The target is the bacterial transcriptional regulator MraZ.

Target sequence: MFYGEYAHGIDNKGRLILPSRIREVAKAHFVEKFYLTRGLDKCLFMFSEEEWRSVETKFKALPFTRQDSRKFNRLYFSGAIEVAPDKQGRILIPGYLKDFAGIKKDVVIIGVSSRVEIWAKEAWNEFYQANLDSFEETAEKLIESQ

Starting minibinder sequence: DKEKEFKKAVAETSAVLDETAEKYGDSDEGSDKILKTIFANAMAPEADSYGYAELLNRFKDKIADKYKPEYEKLYNGLLKIAKKEAAAQ

Here is the predicted structure of the unmutated complex.
């Protein structure tokens, strides 16, 4: 659904313009609002409501007595917030999510099929360089975790 | 059904990269965007690693010389993963 890498700035009120291509795709799929949450890395995840419900359902099916399930629920559900673009296509990123992701001014927005990822520019560059050098090993771990 | 979705993802990524190449040519910024876009989408679960290797190869001439080492790491890694995935089937 969502693809590409986009560089944008966040304003001093925490508003971020979504890339026009992401907004066009969202409109074509009748996506009017998103769920913004902490990512698994130092980034933010943004889901359509449909994708958020799917993620929620999959994790609710895990036994709540497992430490991994409890940790995930605290991380994602306690911090998740519904956001909708304003007339100018901007979403508001709350301060606690900006702090979590280390977002100050320069942002990289990445479409990763079913979700959008929002990164501080420097954090994304560091993640890319670190993982490119070990790309084969990192990809194998992702395959194993399926 | 899943295979159709993965090929659609590569095709949609291709459309974004065509726009990138049109806007930036073979510049440093264009090279950086092409490589990182493919990297990010190839990291998605069950991504079509062979499809993304083919896609990256189609943009080889848009990758500036100083980015060729990154190109080679990404391309060779994608081919390794595709070969391993085929062997596991």
């Amino acid at each position: 659904m969502f693809y590409g890498e986009y560089a944008h700035g966040i304003d001093n009120k925490g508003r971020l313009i979504l890339p026009s291509r992401i907004r066009e795709v969202a409109k074509a799929h009748f996506v009017e609002k998103f769920y913004l949450t902490r990512g698994l890395d130092k980034c933010l995840f943004m889901f359509s409501e449909e994708e958020w419900r799917s993620v929620e359902t999959k994790f609710k099916a895990l036994p709540f007595t497992r430490q991994d399930s409890r940790k995930f629920n605290r991380l994602y559900f306690s911090g998740a917030i519904e956001v909708a673009p304003d007339k100018q296509g901007r979403i508001l990123i709350p301060g606690y999510l900006k702090d979590f992701a280390g977002i100050k001014k320069d942002v990289v927005i990445i479409g990763v099929s079913s979700r959008v990822e929002i990164w501080a520019k420097e954090a994304w560059n560091e993640f890319y360089q670190a993982n490119l050098d070990s790309f084969e090993e990192t990809a194998e771990k992702l395959i194993e975790s399926q | 059904d899943k295979e159709k979705e993965f090929k659609k993802a590569v095709a949609e990524t291709s459309a974004v990269l065509d726009e990138t190449a049109e806007k930036y040519g073979d510049s440093d910024e264009g090279s950086d965007k092409i490589l990182k876009t493919i990297f990010a989408n190839a990291m998605a679960p069950e991504a079509d690693s062979y499809g993304y290797a083919e896609l990256l190869n189609r943009f080889k001439d848009k990758i500036a010389d100083k980015y060729k080492p990154e190109y080679e790491k990404l391309y060779n890694g994608l081919l390794k993963i595709a070969k391993k995935e085929a062997a596991a089937q």

All structures and binding outcomes here are computed predictions, with no laboratory measurement behind them.

What does K to N at position 73, in the binder's helix 4, do to the starting design? The mutant is inferior by the score, so the start remains the incumbent, the best design so far. Binder K73 lies against target L132 and forms a salt bridge with target D133, whereas the short, neutral asparagine only grazes them. Binder L74 gains a contact with target L132, but this apparently cannot replace the lysine's reach and charge.

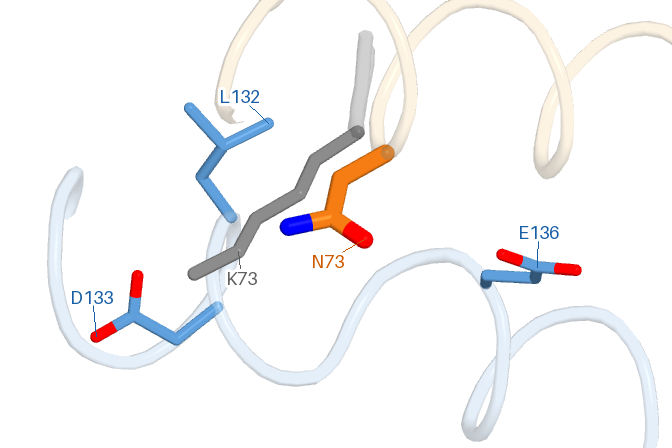
K to N at position 73, with the old side chain in gray, the new one in orange, and target L132, D133 and E136 in blue. Throughout, dashed lines are the polar contacts of just the one model drawn; the description keeps to bonds found in a majority of the models.

How does A to G at position 40, in helix 2, fare with E to I at position 70, in helix 4? The pair comes out far behind in the prediction. In the incumbent, A40 rests on target W124, and E70 hydrogen bonds to target Y128 and Q129. The mutant cannot be placed reliably on the target. Glycine removes a methyl group and tends to loosen helices, while isoleucine's side chain cannot hydrogen bond, so either could be responsible.

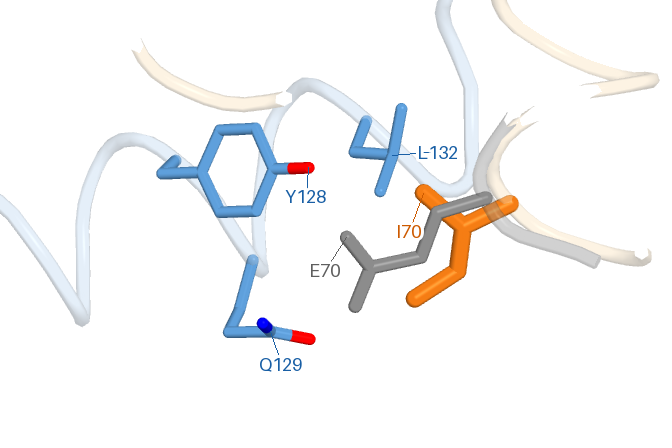
E to I at position 70, beside target Y128, Q129 and L132.

What follows from T to V at position 13, in helix 1, plus F to D at position 39, in helix 2? Together they are predicted to be very harmful, and no dependable complex emerges. Binder T13 only brushes target Y3, but binder F39 nestles among target W124, F127, Y128, N131 and F135. Putting a small, charged side chain into this largely aromatic pocket is the likelier problem, although the two substitutions are not separated.

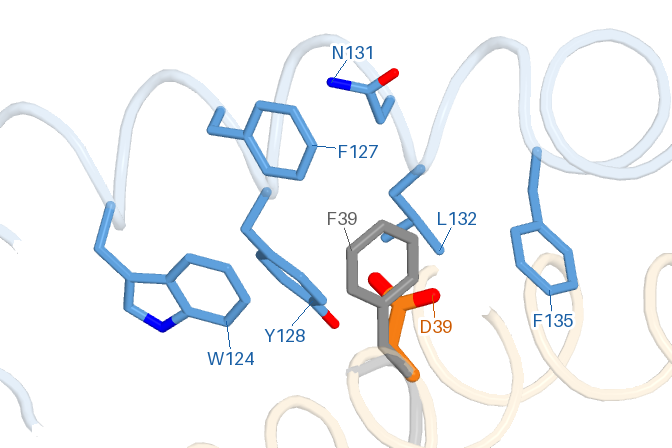
F to D at position 39, overlaid on the incumbent's pose among target W124, F127, Y128 and F135.

And K to E at position 33, in helix 2, with K to D at position 80, in helix 4? This mutant comes out behind in the prediction. Position 33 hardly meets target E5 with either side chain. Binder K80, however, forms a salt bridge with target E136, and aspartate puts a negative charge beside that same glutamate. Turning attraction into repulsion plausibly explains the loss.

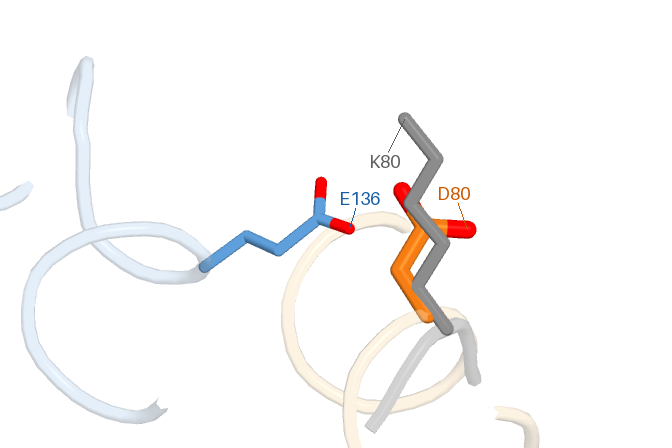
K to D at position 80, next to target E136.

Where does L to H at position 35, in helix 2, with K to R at position 73 leave the design? It is far inferior by the score, and its placement is uncertain. Arginine keeps the charge that binder K73 offers target D133, though in a bulkier form. Binder L35 only skims target Y128, so its contacts explain little; a more polar histidine might instead disturb the binder's own packing.

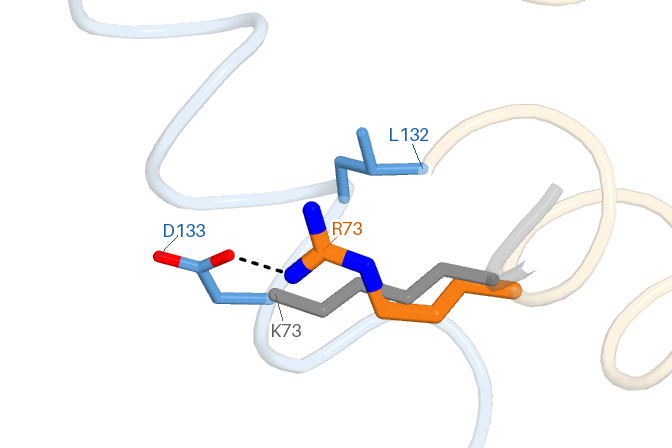
K to R at position 73, with target L132 and D133.

What happens with T to D at position 37 and F to W at position 39, both in helix 2? The prediction puts this mutant far behind, without a trustworthy bound arrangement. Binder T37 sits at the edge of target G4 and E5, where aspartate could meet a like charge. Tryptophan preserves the aromatic character of binder F39 but may be too large for its pocket. Neither explanation is tested alone.

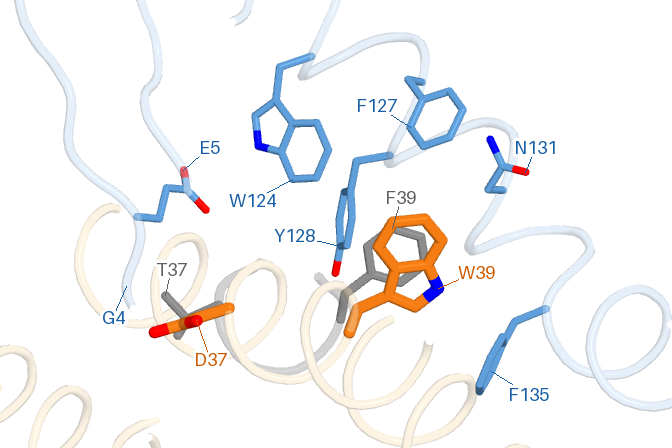
F to W at position 39 and T to D at position 37, with target G4, E5, W124, F127, Y128 and F135.

What is the effect of K to A at position 36, in helix 2? The substitution is predicted to be harmful. The lysine runs along target E5, W124 and Y128 and hydrogen bonds to target N125, while alanine keeps only the E5 contact. Binder E70 also loses its hydrogen bond to target Y128. Both the lysine's long hydrocarbon stem and its polar tip therefore seem useful.

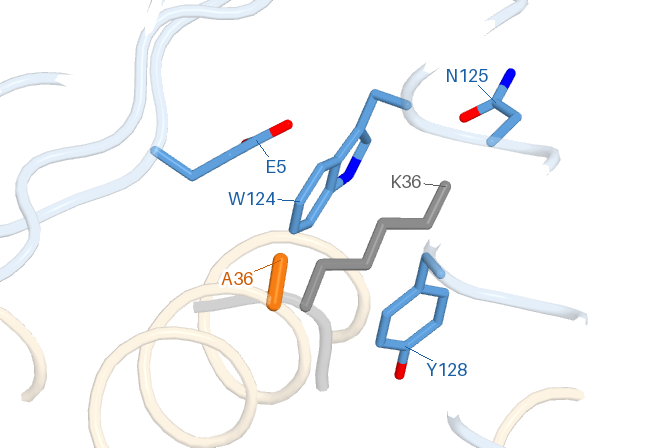
K to A at position 36, among target E5, W124, N125 and Y128.

How does N to Q at position 41, in helix 2, do alongside I to V at position 81, in helix 4? The mutant is superior by the score and becomes the incumbent, carrying both substitutions forward. Where binder N41 leans on target Y3, glutamine, one methylene longer, hydrogen bonds to the backbone of target G111. Valine keeps the isoleucine's contact with target F135 and exchanges target A139 for E136. The new hydrogen bond is a plausible contributor, but the credit cannot be divided.

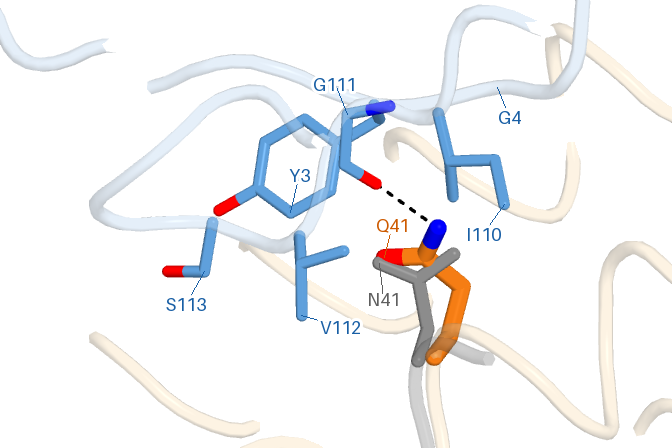
N to Q at position 41, near target Y3, G111, V112 and S113.

What comes of K to F at position 36 with L to I at position 74, in helix 4? The combination is predicted to be strongly harmful, and the binder finds no convincing placement. Phenylalanine cannot supply the lysine's hydrogen bond to target N125. Binder L74 sits against target L132 and F135, and isoleucine, branching closer to the backbone, may fit there less well despite being similarly hydrophobic.

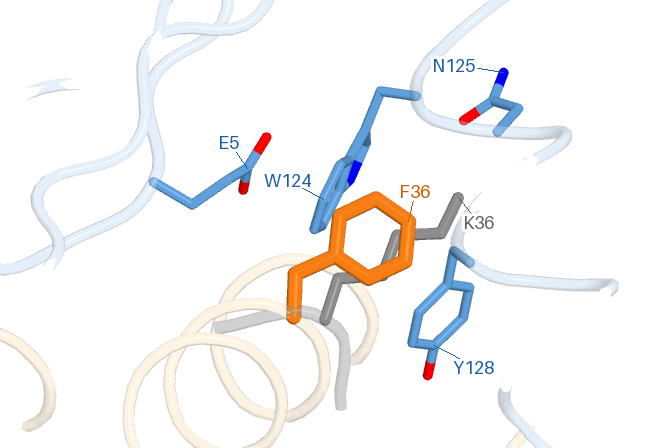
K to F at position 36, with target E5, W124, N125 and Y128.

How do E to I at position 70 and K to I at position 84, both in helix 4, compare with the incumbent? They come out behind in the prediction. Position 70 still touches target L132 but loses its hydrogen bond to target Y128. Position 84 trades salt bridges with target E136 and E140 for nonpolar contacts with target A139, L142 and I143. The added packing seems not to repay the lost polar interactions.

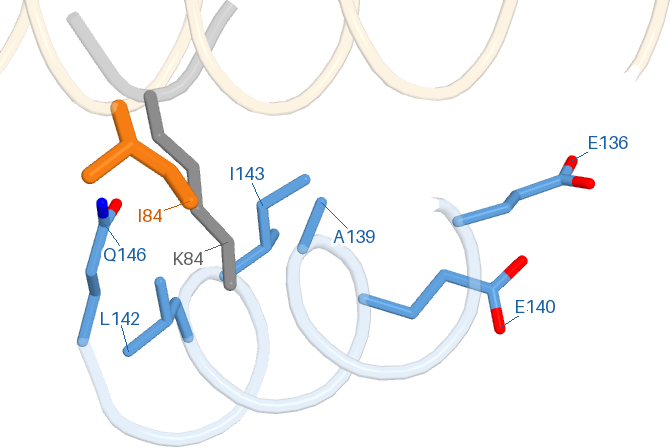
K to I at position 84, beside target E136, A139, E140, L142 and I143.

What about L to Y at position 35 with F to M at position 39? By the score this mutant is far inferior, and how it would sit on the target is unresolved. Methionine is hydrophobic but lacks the flat ring that binder F39 sets among target W124, F127, Y128 and F135. Tyrosine also adds bulk and a hydroxyl near target Y128, so both substitutions may contribute.

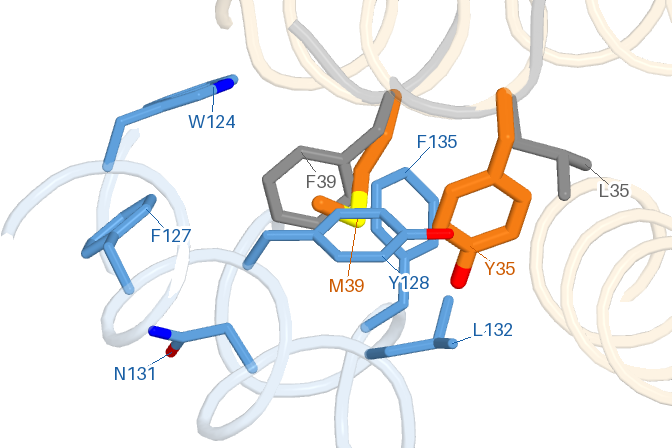
F to M at position 39 and L to Y at position 35, overlaid on the incumbent's pose with target W124, F127, Y128 and F135.

How does K to F at position 36 fare when paired with K to E at position 84? It falls far behind in the prediction, with no reliable complex to inspect. The ring cannot hydrogen bond to target N125 as lysine does, and glutamate reverses the charge that pairs with target E136 and E140. Repulsion from that acidic patch could compound the loss at position 36.

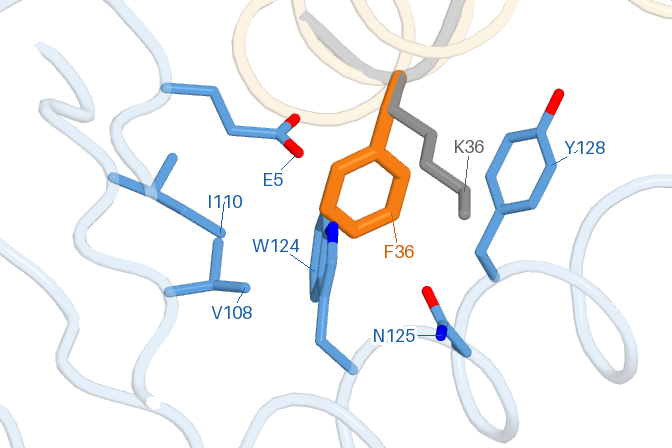
K to F at position 36, overlaid on the incumbent's pose near target E5, W124, N125 and Y128.

What results from A to V at position 9, in helix 1, and Q to F at position 41? The pair is predicted to be harmful. Binder A9 fits against target Y3, whereas valine makes only glancing contact with target Y3 and S113. Phenylalanine spreads over target Y3, G111, V112 and S113 but gives up the backbone hydrogen bond. The ring may be too bulky, or valine may spoil the close approach of helix 1.

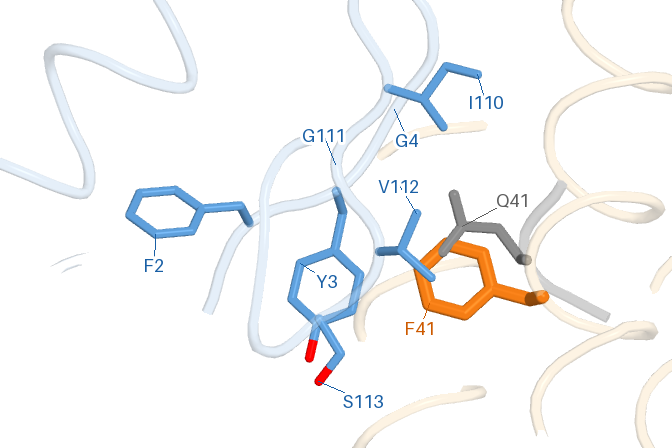
Q to F at position 41, among target Y3, G111, V112 and S113.

What do A to E at position 9 and E to K at position 70 achieve together? They leave the mutant far inferior by the score. Position 9 still meets target Y3. Position 70 stays on target L132, but its hydrogen bond moves from target Y128 to Q129. Target L132 also loses contact with binder K73 and gains binder F39. Losing the Y128 bond may matter, though these modest shifts do not fully explain so large a drop.

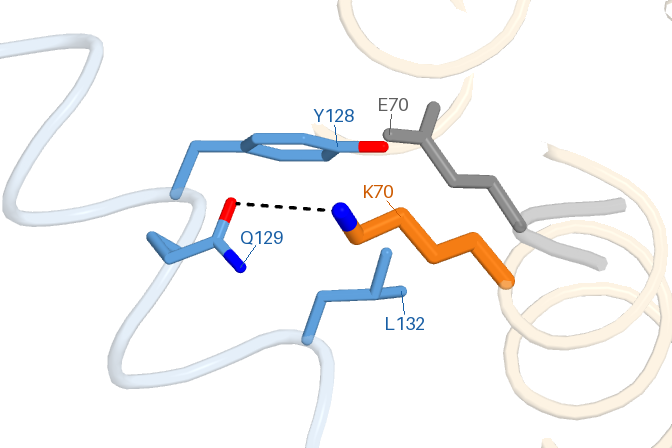
E to K at position 70, with target Y128, Q129 and L132.

How does the design respond to L to Q at position 35 alone? The substitution is predicted to be very harmful. Leucine scarcely reaches target Y128, while glutamine both lies against it and hydrogen bonds to it, so the contacts do not explain the result. Leucine may instead support the binder's own hydrophobic core, an inference that also fits the mutants with histidine and tyrosine here.

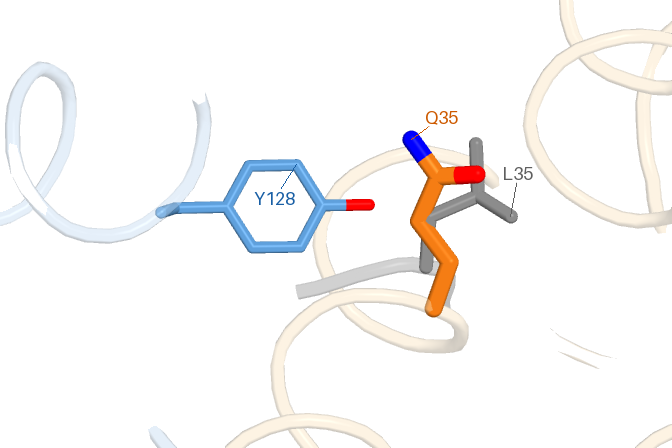
L to Q at position 35, beside target Y128.

What does K to N at position 33 do by itself? It comes out ahead in the prediction, and this mutant is the new incumbent. The lysine has no consistent contact with the target, whereas asparagine hydrogen bonds to the backbone of target E5, in a strand. A short, neutral amide appears well placed to meet that backbone, something the earlier glutamate at this position does not do.

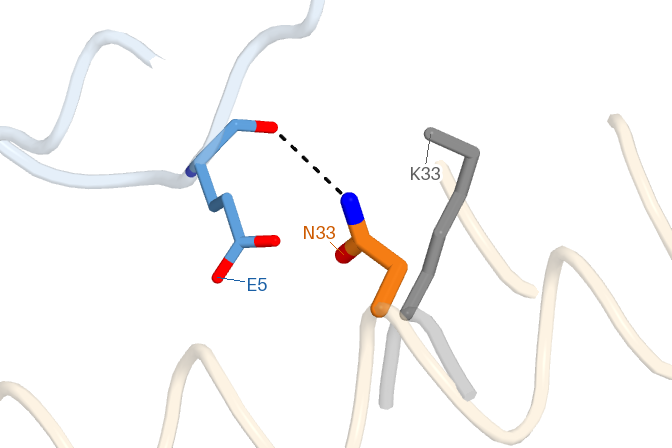
K to N at position 33, next to target E5.

Where do F to M at position 39 and N to H at position 76, in helix 4, land? Far behind the incumbent in the prediction. Methionine keeps target Y128 and N131 and picks up L132 and F135, but lets go of W124 and F127. Binder E70 loses its hydrogen bond to target Y128 as well. Position 76 gives up only a faint contact with target E136, so the missing ring is the likelier cause, consistent with every other mutant at position 39.

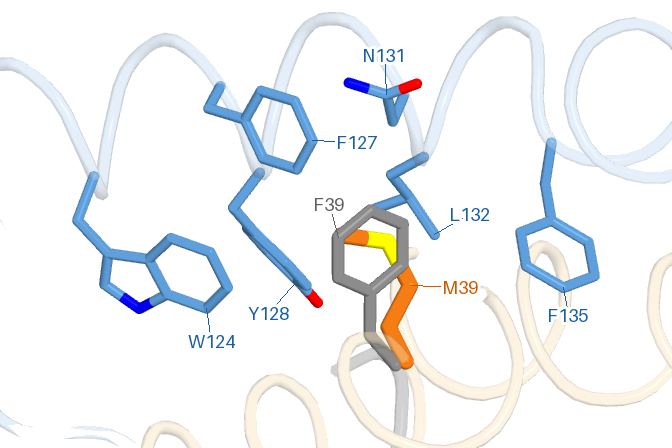
F to M at position 39, among target W124, F127, Y128, N131, L132 and F135.

What is the outcome of Q to L at position 41 with P to K at position 45, in a binder loop? The pair is predicted to be helpful, and both substitutions are kept. Leucine exchanges the hydrogen bond to target G111 for nonpolar contact with target Y3 and V112, so that bond appears dispensable. Position 45 has no lasting target contact before or after, yet nearby binder M43, A44 and E46 gain contacts with target N131, V112 and S113, respectively, while binder E70 loses a hydrogen bond to target Q129. Leucine may suit this patch, or removing proline may let the loop settle closer; the two effects are not separated.

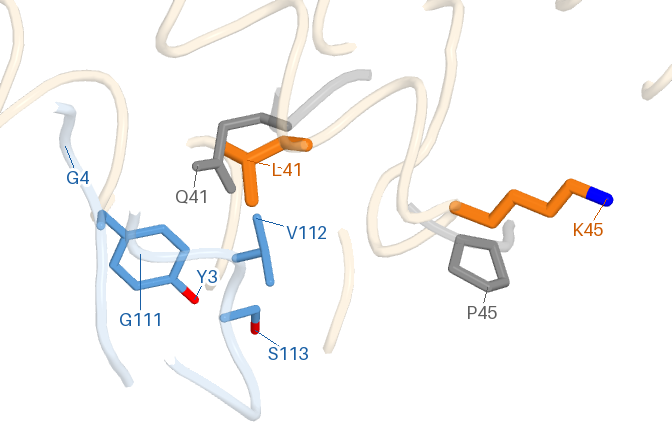
Q to L at position 41 and P to K at position 45, with target Y3, G4, G111, V112 and S113.

This last mutant is the best design overall, far superior to the start by the score and with a confidently predicted interface. Relative to the start, it carries K to N at position 33, N to L at position 41, P to K at position 45 and I to V at position 81.

Final sequence: DKEKEFKKAVAETSAVLDETAEKYGDSDEGSDNILKTIFALAMAKEADSYGYAELLNRFKDKIADKYKPEYEKLYNGLLKVAKKEAAAQ

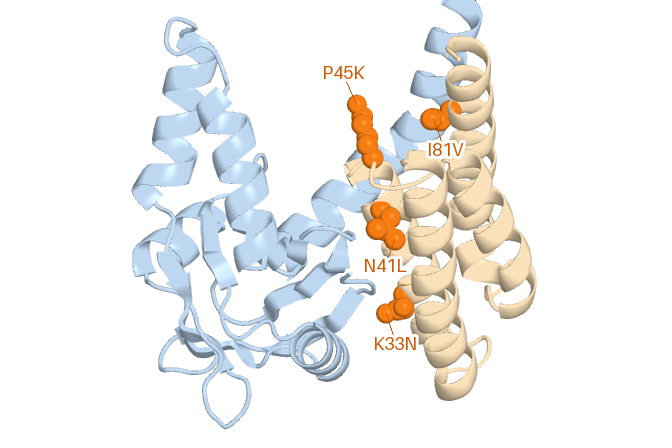
The whole final complex, with the target in pale blue, the binder in pale orange, and side chains that differ from the start as orange spheres.

The predictions favor a binder that sets a phenylalanine at position 39 against target W124, F127 and Y128. Around it, binder A40 rests on target W124, binder M43, L74 and L78 cover target F135, and a long lysine at position 36 combines packing with a hydrogen bond to target N125. Near the target's N-terminus, they favor a short amide at position 33 for the backbone of target E5, and a medium-sized hydrophobic residue at position 41 for target Y3 and V112, the latter tested only together with lysine at position 45. Binder A9, E12 and V16 also line target Y3.

Around the rim, the favored side chains are polar partners: binder E19 for target R21, binder E70 for target Y128, and binder K73 and K80 for the target's acidic D133, E136 and E140. Lysine also seems worth keeping at position 84, although its salt bridges are not among the final contacts. The predictions argue against acidic residues facing that acidic stretch, against shortening binder K36 or K73, and against replacing binder F39 or E70, though much of this evidence comes from paired substitutions. They also favor leaving binder L35 alone, however little of the target it touches.